# Reviewing a minibinder for a Zn-ribbon OB-fold protein

One phenylalanine stands out at this site: it lies in a target loop, beside another phenylalanine, and all three helices of the starting binder touch it. The target is a bacterial Zn-ribbon domain-containing OB-fold protein, possibly a single domain of it.

Target sequence: MPDKHFHTKKHDVWLPYRFSAGPVFERFFEGLKAGKILGNRCPRCERVLVPARTFCPRCYVDMGQWVEVSQEGRLVTWTMSTEPFFGMRTDLPYVAGLIHLDGTNCNFMHLLGGFETMDIEAVRERLKGSVRVRAVWREEREGDMLDIKYFEPAD

Starting binder, 68 residues: SIEEIIEQPVRDFYEIADDDDDDDDLDALISAAMSMAEELESRGASPEELEDFIDQFLFFFFFFHHHH

Predicted structure:
Amino acid sequence: MPDKHFHTKKHDVWLPYRFSAGPVFERFFEGLKAGKILGNRCPRCERVLVPARTFCPRCYVDMGQWVEVSQEGRLVTWTMSTEPFFGMRTDLPYVAGLIHLDGTNCNFMHLLGGFETMDIEAVRERLKGSVRVRAVWREEREGDMLDIKYFEPAD
Amino acid sequence: SIEEIIEQPVRDFYEIADDDDDDDDLDALISAAMSMAEELESRGASPEELEDFIDQFLFFFFFFHHHH
């Protein structure tokens, strides 16, 4: 039997606190509702993180100045899945990407879209090499992650 | 220890979500995380960069998983 219960208990306590609602995440989601992607800067290491965080994971200090970050970036990697996302209403298959938004010091996870077809070989060909991406926004935004519908290839 | 950095946090996250619906969702989530992490590792990502990745991965799915 795996010893996962030791790691599970530790991460169970930690993960809810990491993702709990709070003023920093509220402001990040308010930014999305306004069509802006907000991050913040660590006052010690000066990294700009997106989404905005309550504290710097490397310096363990409270994050500082808020920064509006670019809505364009480079695609770092991606994955395609035929399984539904946890009760989320999304078309299948979906493509998720790890994106390095310009001017940030981290990567940002979101859906990719705007493909002519959702065939995996066509997606693989479109995302081959160096790919730039940009946010595509929902017209009526609600202050959640899907206010950005997806990032689309922009080259 | 990519398993310790990536797979275990995904399992821990899934247990917190306590969604009884489907072990297929857990397997799919682990597969997606491992696929992306293995690509990052092949490009020289440090353990710290892999930890940054899994935090972003779980943030994305946490807010979509519980957004209903």
């Amino acid at each position: 039997m795996p010893d996962k219960h030791f790691h599970t208990k530790k991460h169970d306590v930690w993960l809810p606190y990491r993702f709990s609602a709070g003023p920093v995440f509220e402001r990040f989601f308010e930014g999305l509702k306004a069509g802006k992607i907000l991050g913040n800067r660590c006052p010690r290491c000066e990294r700009v993180l997106v989404p905005a965080r309550t504290f710097c994971p490397r310096c363990y200090v409270d994050m500082g100045q808020w920064v509006e970050v670019s809505q364009e970036g480079r695609l770092v990697t991606w994955t395609m899945s035929t399984e539904p996302f946890f009760g989320m209403r999304t078309d299948l298959p979906y493509v998720a990407g790890l994106i390095h938004l310009d001017g940030t010091n981290c990567n940002f996870m979101h859906l990719l879209g705007g493909f002519e077809t959702m065939d995996i070989e066509a997606v693989r060909e479109r995302l081959k090499g160096s790919v730039r991406v940009r946010a595509v926004w929902r017209e009526e935004r609600e202050g959640d992650m899907l206010d950005i519908k997806y990032f689309e290839p922009a080259d | 220890s990519i398993e310790e950095i990536i797979e275990q946090p995904v399992r821990d996250f899934y247990e917190i979500a306590d969604d009884d619906d489907d072990d297929d969702d857990l397997d799919a989530l682990i597969s997606a995380a491992m696929s992306m992490a293995e690509e990052l590792e092949s490009r020289g990502a440090s353990p710290e960069e892999l930890e940054d990745f899994i935090d972003q991965f779980l943030f994305f799915f946490f807010f979509f998983h519980h957004h209903h």

That residue is the target's Phe86. The binder's second helix also crosses the target's strands, while its phenylalanine-rich third helix meets a broad hydrophobic surface. Every structure and outcome here is computed, and no affinity has been measured.

Each round edits the parent sequence, meaning the best binder so far. Edited positions belong to the binder, and target residues are identified as such.

## Round 1

With leucine in place of Phe64 and lysine in place of His67, predicted affinity increases. At the end of helix 3, Leu64 keeps contact with target Met88 and Leu146, adds Phe85 and Thr90, and hydrogen-bonds through its backbone to target Arg89. His67 only grazed target Asp144, whereas the longer, positive Lys67 forms a salt bridge with target Glu142. Either edit could explain the gain, and both are carried forward.

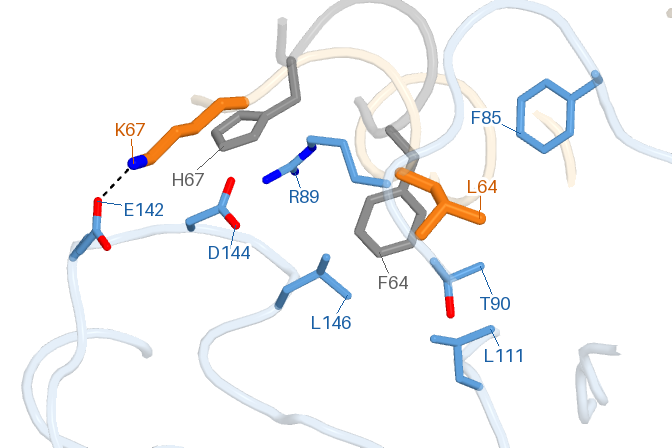
Leucine in place of Phe64 and lysine in place of His67 near target Phe85, Arg89, Glu142 and Leu146, with old side chains gray, new ones orange and target residues blue. Throughout, dashed lines are the polar contacts of just the one model drawn; the text counts only contacts that most of the models share.

## Round 2

Leucine in place of Arg43 and asparagine in place of Phe62 leave predicted binding essentially unchanged. Leucine cannot make the hydrogen bond from helix 2 to the backbone of target Val76, and position 62 has no stable contact before or after. Neither original side chain seems essential, but the parent sequence stays.

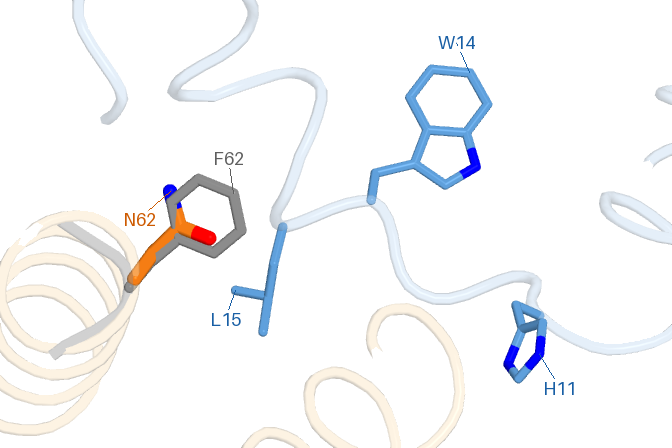
Asparagine in place of Phe62, with target His11, Trp14 and Leu15.

## Round 3

Serine in place of Asp55 and asparagine in place of Phe57 are predicted to weaken binding greatly. These helix 3 residues supplied a salt bridge to target Arg18 and packing against target Met109. The variant cannot be placed reliably on the target, so its contacts cannot show which loss matters. It is dropped.

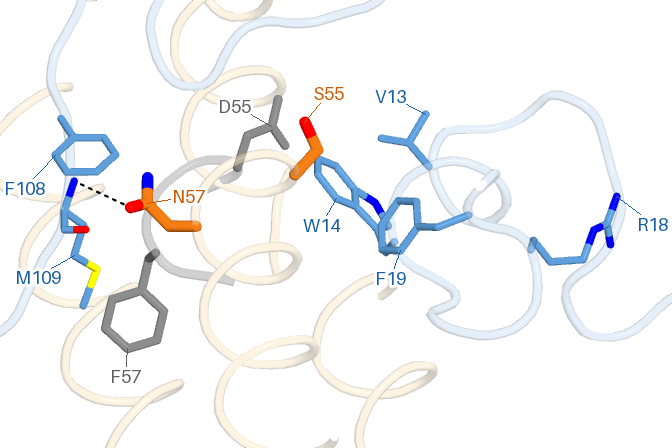
Serine in place of Asp55 and asparagine in place of Phe57, with target Arg18, Phe19 and Met109.

## Round 4

A variant with tyrosine in place of Phe60 and glutamine in place of Phe61 scores below the parent sequence. Tyr60 still lies against target Met109, His110 and Leu111 but trades Met145 for Ala96. Gln61 gives up the ring's packing on target Phe85 and Tyr94. Added polarity probably suits this hydrophobic patch poorly, and both phenylalanines stay.

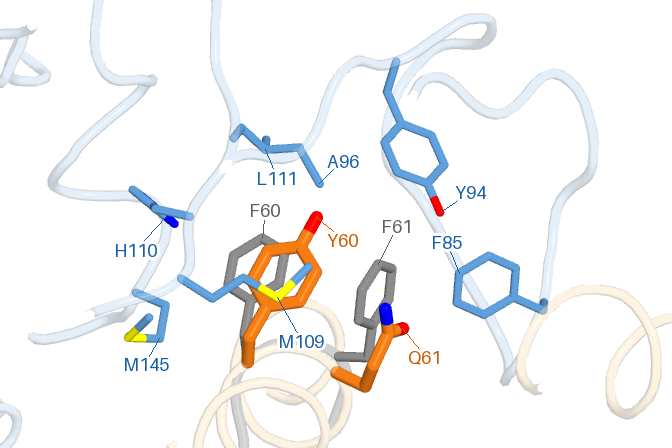
Tyrosine in place of Phe60 and glutamine in place of Phe61, with target Phe85, Tyr94, Met109 and Leu111.

## Round 5

Predicted binding is improved by serine in place of Asp25 and isoleucine in place of His65. In helix 2, Ser25 keeps the contact with target Phe85 and the hydrogen bond to the Phe86 backbone, without a charge. Ile65 exchanges histidine's hydrogen bonds to that loop for packing on target Phe85 and Gly87. Less polar residues may fit better beside these rings. Both edits enter the parent sequence.

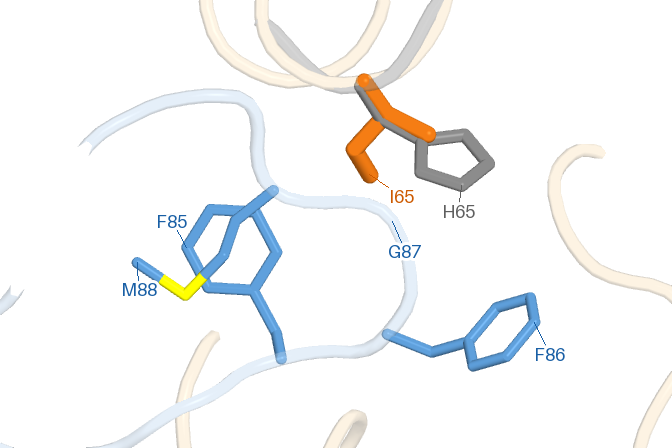
Isoleucine in place of His65, with target Phe85, Phe86, Gly87 and Met88.

## Round 6

Valine in place of Phe13, alanine in place of Leu58 and tyrosine in place of Phe61 are together predicted to be harmful. The two smaller side chains no longer pack against target Phe19. Tyr61 gains a hydrogen bond to target Tyr94, but binder Ser35 loses one to target Thr79 and binder Met36 loses some strand contacts. The cause cannot be isolated, and none of the edits is kept.

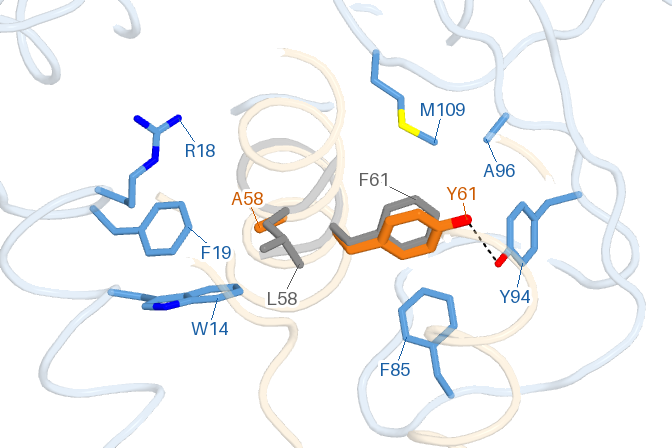
Tyrosine in place of Phe61 and alanine in place of Leu58, with target Phe19, Phe85 and Tyr94.

## Round 7

With glutamine in place of Met36 and methionine in place of Phe63, predicted affinity decreases. Flexible, nonpolar Met36 spread from helix 2 across target Thr77, Trp78, Thr79, Gly97, Leu98 and Met109. Glutamine instead hydrogen-bonds to target Thr79 and Tyr94, while Met63 keeps target Phe29 but loses Met145. The binder shifts, suggesting that the new polar contacts do not replace the packing. The parent sequence stands.

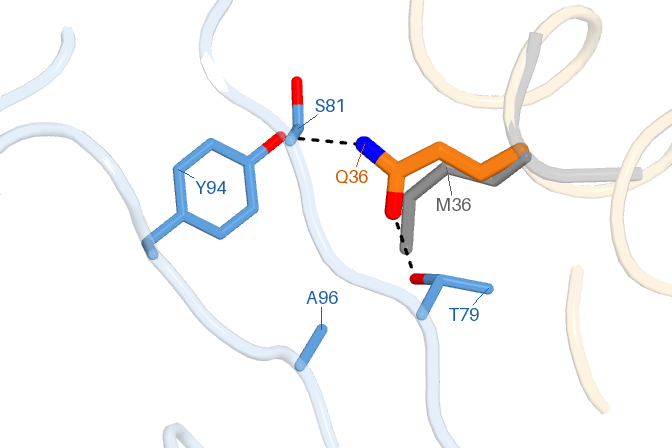
Glutamine in place of Met36, with the old binder overlaid on the new pose, near target Thr79, Ser81, Tyr94 and Ala96.

## Round 8

Glutamate in place of Asp18 and asparagine in place of Asp55 are predicted to be harmless. Loop position 18 lets go of target Phe86, and position 55 loses its salt bridge, which in this parent sequence is with target Arg53. That bridge appears dispensable, pointing tentatively to Phe57 as the costly loss in round 3. Neither edit is adopted.

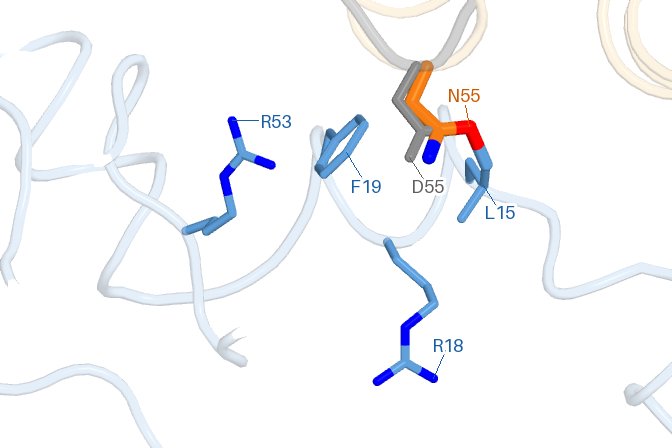
Asparagine in place of Asp55, with target Arg18, Phe19 and Arg53.

## Round 9

Predicted binding is reduced by tyrosine in place of Phe53 and phenylalanine in place of Leu58. Tyr53 keeps target Leu98 and adds Met109, and Phe58 still meets target Phe19. Binder Met36, however, loses target Gly97 and Leu98, so the larger residues may displace a useful neighbor. The edits are discarded.

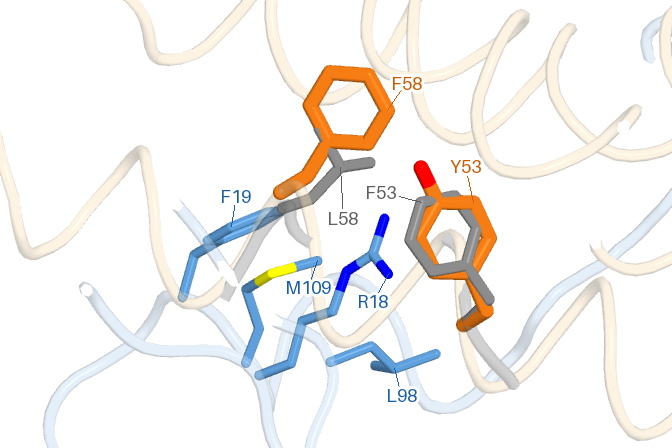
Tyrosine in place of Phe53 and phenylalanine in place of Leu58, with target Phe19, Leu98 and Met109.

## Round 10

The combination of glutamine in place of Met36, tryptophan in place of Phe62 and aspartate in place of His66 scores below the parent sequence and is dropped. Trp62 retains target Phe19, and Asp66 adds a backbone hydrogen bond to target Gly87. Gln36 again misses target Gly97, Leu98 and Met109. Its presence in two lower-scoring variants makes it the likeliest cause, though it is never tested alone.

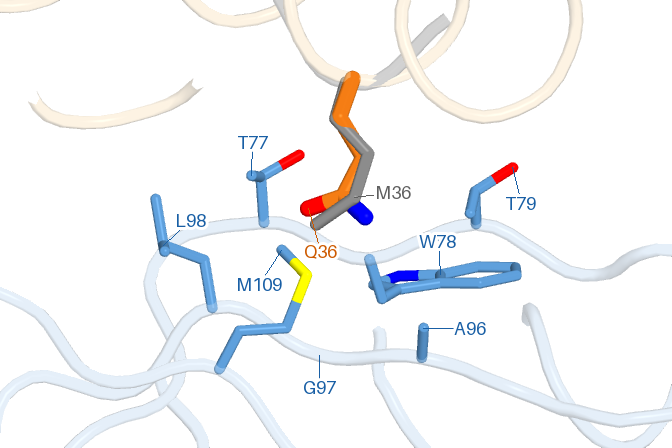
Glutamine in place of Met36, with target Thr77, Trp78, Thr79, Leu98 and Met109.

## Round 11

Glutamine in place of Glu48, alanine in place of Phe60 and glutamine in place of His68 are predicted to weaken binding. Position 48 loses its salt bridge with target Arg58, while terminal Gln68 keeps most of histidine's contacts. Ala60 reaches only target Met109, abandoning His110, Leu111 and Met145. The missing ring plausibly costs most, and the parent sequence remains.

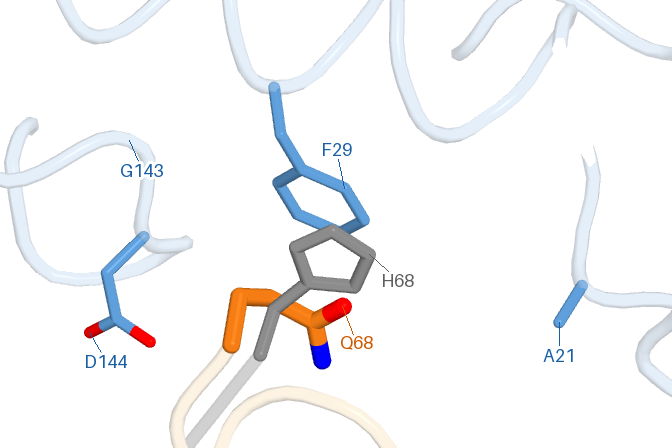
Glutamine in place of His68, with target Phe29, Gly143 and Asp144.

## Round 12

Predicted affinity decreases with tyrosine in place of Leu64 and valine in place of His68. Tyr64 hydrogen-bonds to target Thr90 but loses the backbone pairing with Arg89. Val68 loses histidine's packing on target Phe29 and its hydrogen bonds to Gly143 and Asp144. The Arg89 pairing is also absent with the original Phe64, so a ring may be too bulky here. Neither edit is retained.

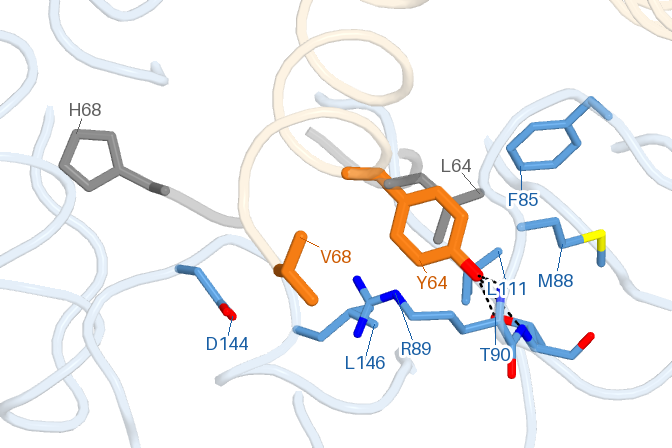
Tyrosine in place of Leu64 and valine in place of His68, with target Arg89, Thr90, Asp144 and Leu146.

## Round 13

With isoleucine in place of Pro9, alanine in place of Phe53 and methionine in place of Phe63, the design scores far below the parent sequence. Ile9, in helix 1, gains target Trp14, and Met63 preserves its predecessor's contacts, but Ala53 scarcely reaches target Leu98. The binder moves, perhaps because it loses that ring's support or because replacing proline alters helix 1. All three edits are discarded.

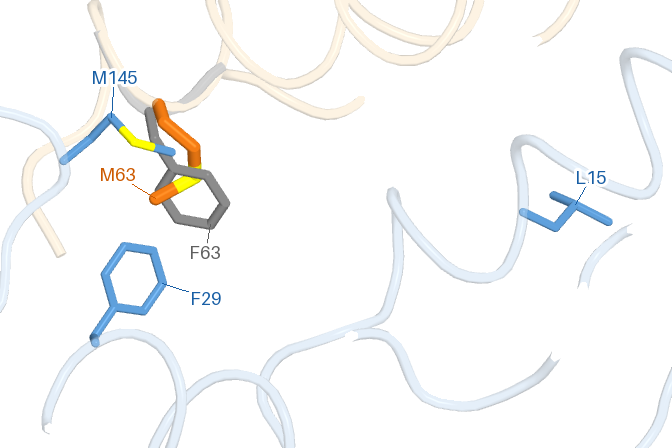
Methionine in place of Phe63, with target Leu15, Phe29 and Met145.

## Round 14

Glutamate in place of Ile16 and glutamate in place of Asp55 make little difference to predicted binding. Position 16 has no lasting target contact either way, and Glu55 preserves the salt bridge with target Arg53, as expected for another acid. The parent sequence is kept.

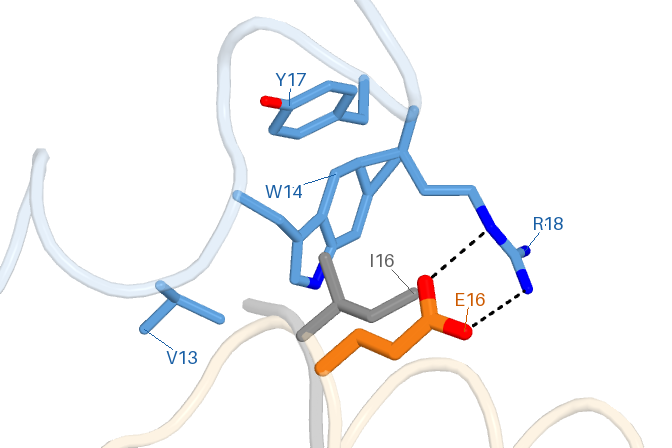
Glutamate in place of Ile16, with target Val13, Trp14, Tyr17 and Arg18.

## Round 15

Predicted binding is sharply reduced by glutamate in place of Asp18 and arginine in place of Asp55. Arg55 finds no stable partner, and the binder shifts, with Glu18 now pairing with target Arg18. This rejected variant differs from round 8 only at position 55, which implicates the arginine. Repulsion from target Arg18 and Arg53 is a likely reason.

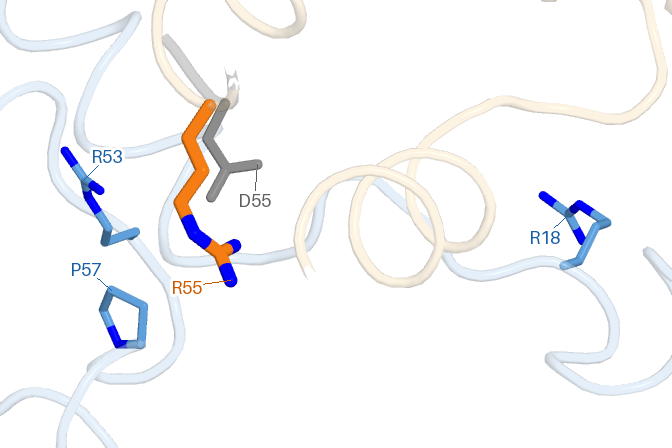
Arginine in place of Asp55, with target Arg18, Arg53 and Pro57.

## Round 16

Phenylalanine in place of Ile16, phenylalanine in place of Leu40 and asparagine in place of Leu58 leave predicted affinity about level. Phe16 gains target Leu15 and Pro16, Phe40 keeps target Leu98 while trading Thr77 for Val76, and Asn58 largely loses target Phe19. These changes may offset one another or simply matter little. None is carried forward.

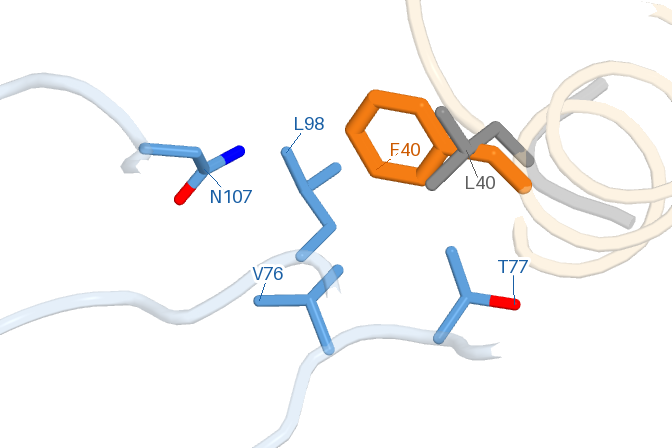
Phenylalanine in place of Leu40, with target Val76, Thr77, Leu98 and Asn107.

## Round 17

Tyrosine in place of Ser25 and leucine in place of Glu39 are predicted to be very harmful. Glu39 only brushed target Thr77, but Ser25 touched target Phe85 and hydrogen-bonded to the Phe86 backbone. Neither replacement holds a contact, and the binder shifts. Tyrosine is probably too large for a position that accommodates serine or aspartate, and the pair is dropped.

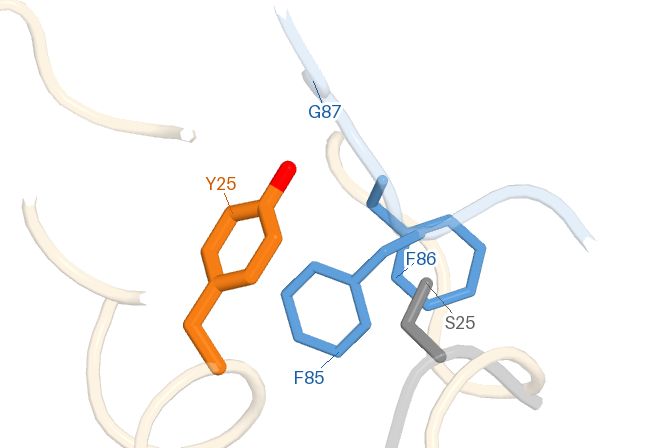
Tyrosine in place of Ser25, with the old binder overlaid on the new pose, near target Phe85, Phe86 and Gly87.

## Round 18

Tyrosine in place of Asp18, valine in place of Leu58 and lysine in place of His66 are predicted to strengthen binding. Tyr18 packs against target Phe86, as aspartate did, and adds a hydrogen bond to its backbone. Val58 leaves target Phe19, and Lys66, like histidine, only skims target Arg89 and Asp144. The contacts suggest Tyr18 as the contributor, although no variant isolates it. All three edits are kept.

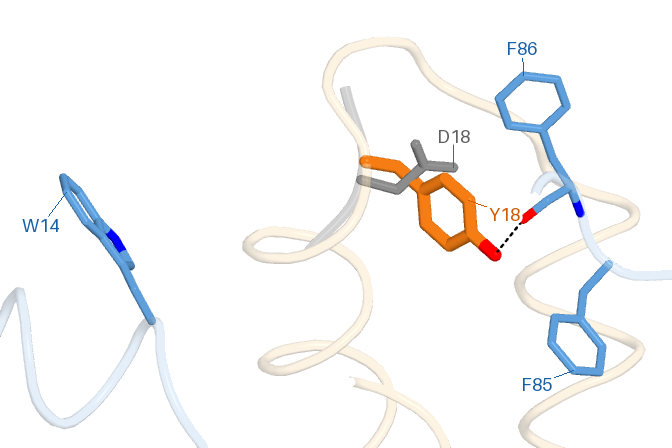
Tyrosine in place of Asp18, with target Trp14, Phe85 and Phe86.

## The resulting design

The best design combines the edits of rounds 1, 5 and 18. It scores far above the starting binder, and its interface is predicted with confidence.

Final binder: SIEEIIEQPVRDFYEIAYDDDDDDSLDALISAAMSMAEELESRGASPEELEDFIDQFVFFFFFLIKKH

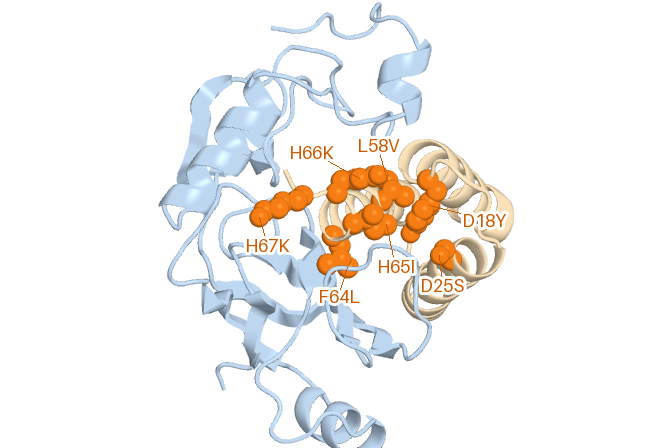
The whole final complex, with the target pale blue, the binder pale orange and side chains that differ from the start shown as orange spheres.

## What the target wants

The predictions favor a hydrophobic center: binder Met36 across the target's strands, with phenylalanines at binder positions 53, 57, 60 and 61 around target Leu98, Met109, Leu111 and Tyr94. Binder Phe63 and the never-edited Phe59 extend that surface toward target Phe29 and Phe19.

Around target Phe85 and Phe86, they favor a small hydrogen-bonding residue at binder position 25, tyrosine at 18, and aliphatic residues at 64 and 65. Binder Lys67 complements the target's acidic Glu142 and Asp144, with His68 anchoring the tail. Binder positions 16, 43 and 62 appear tolerant.

The predictions argue against polar or much smaller residues in the center, bulky rings at binder positions 25 and 64, and arginine at 55, where an acid or asparagine serves. Because every round combines edits, most of these preferences remain inferences.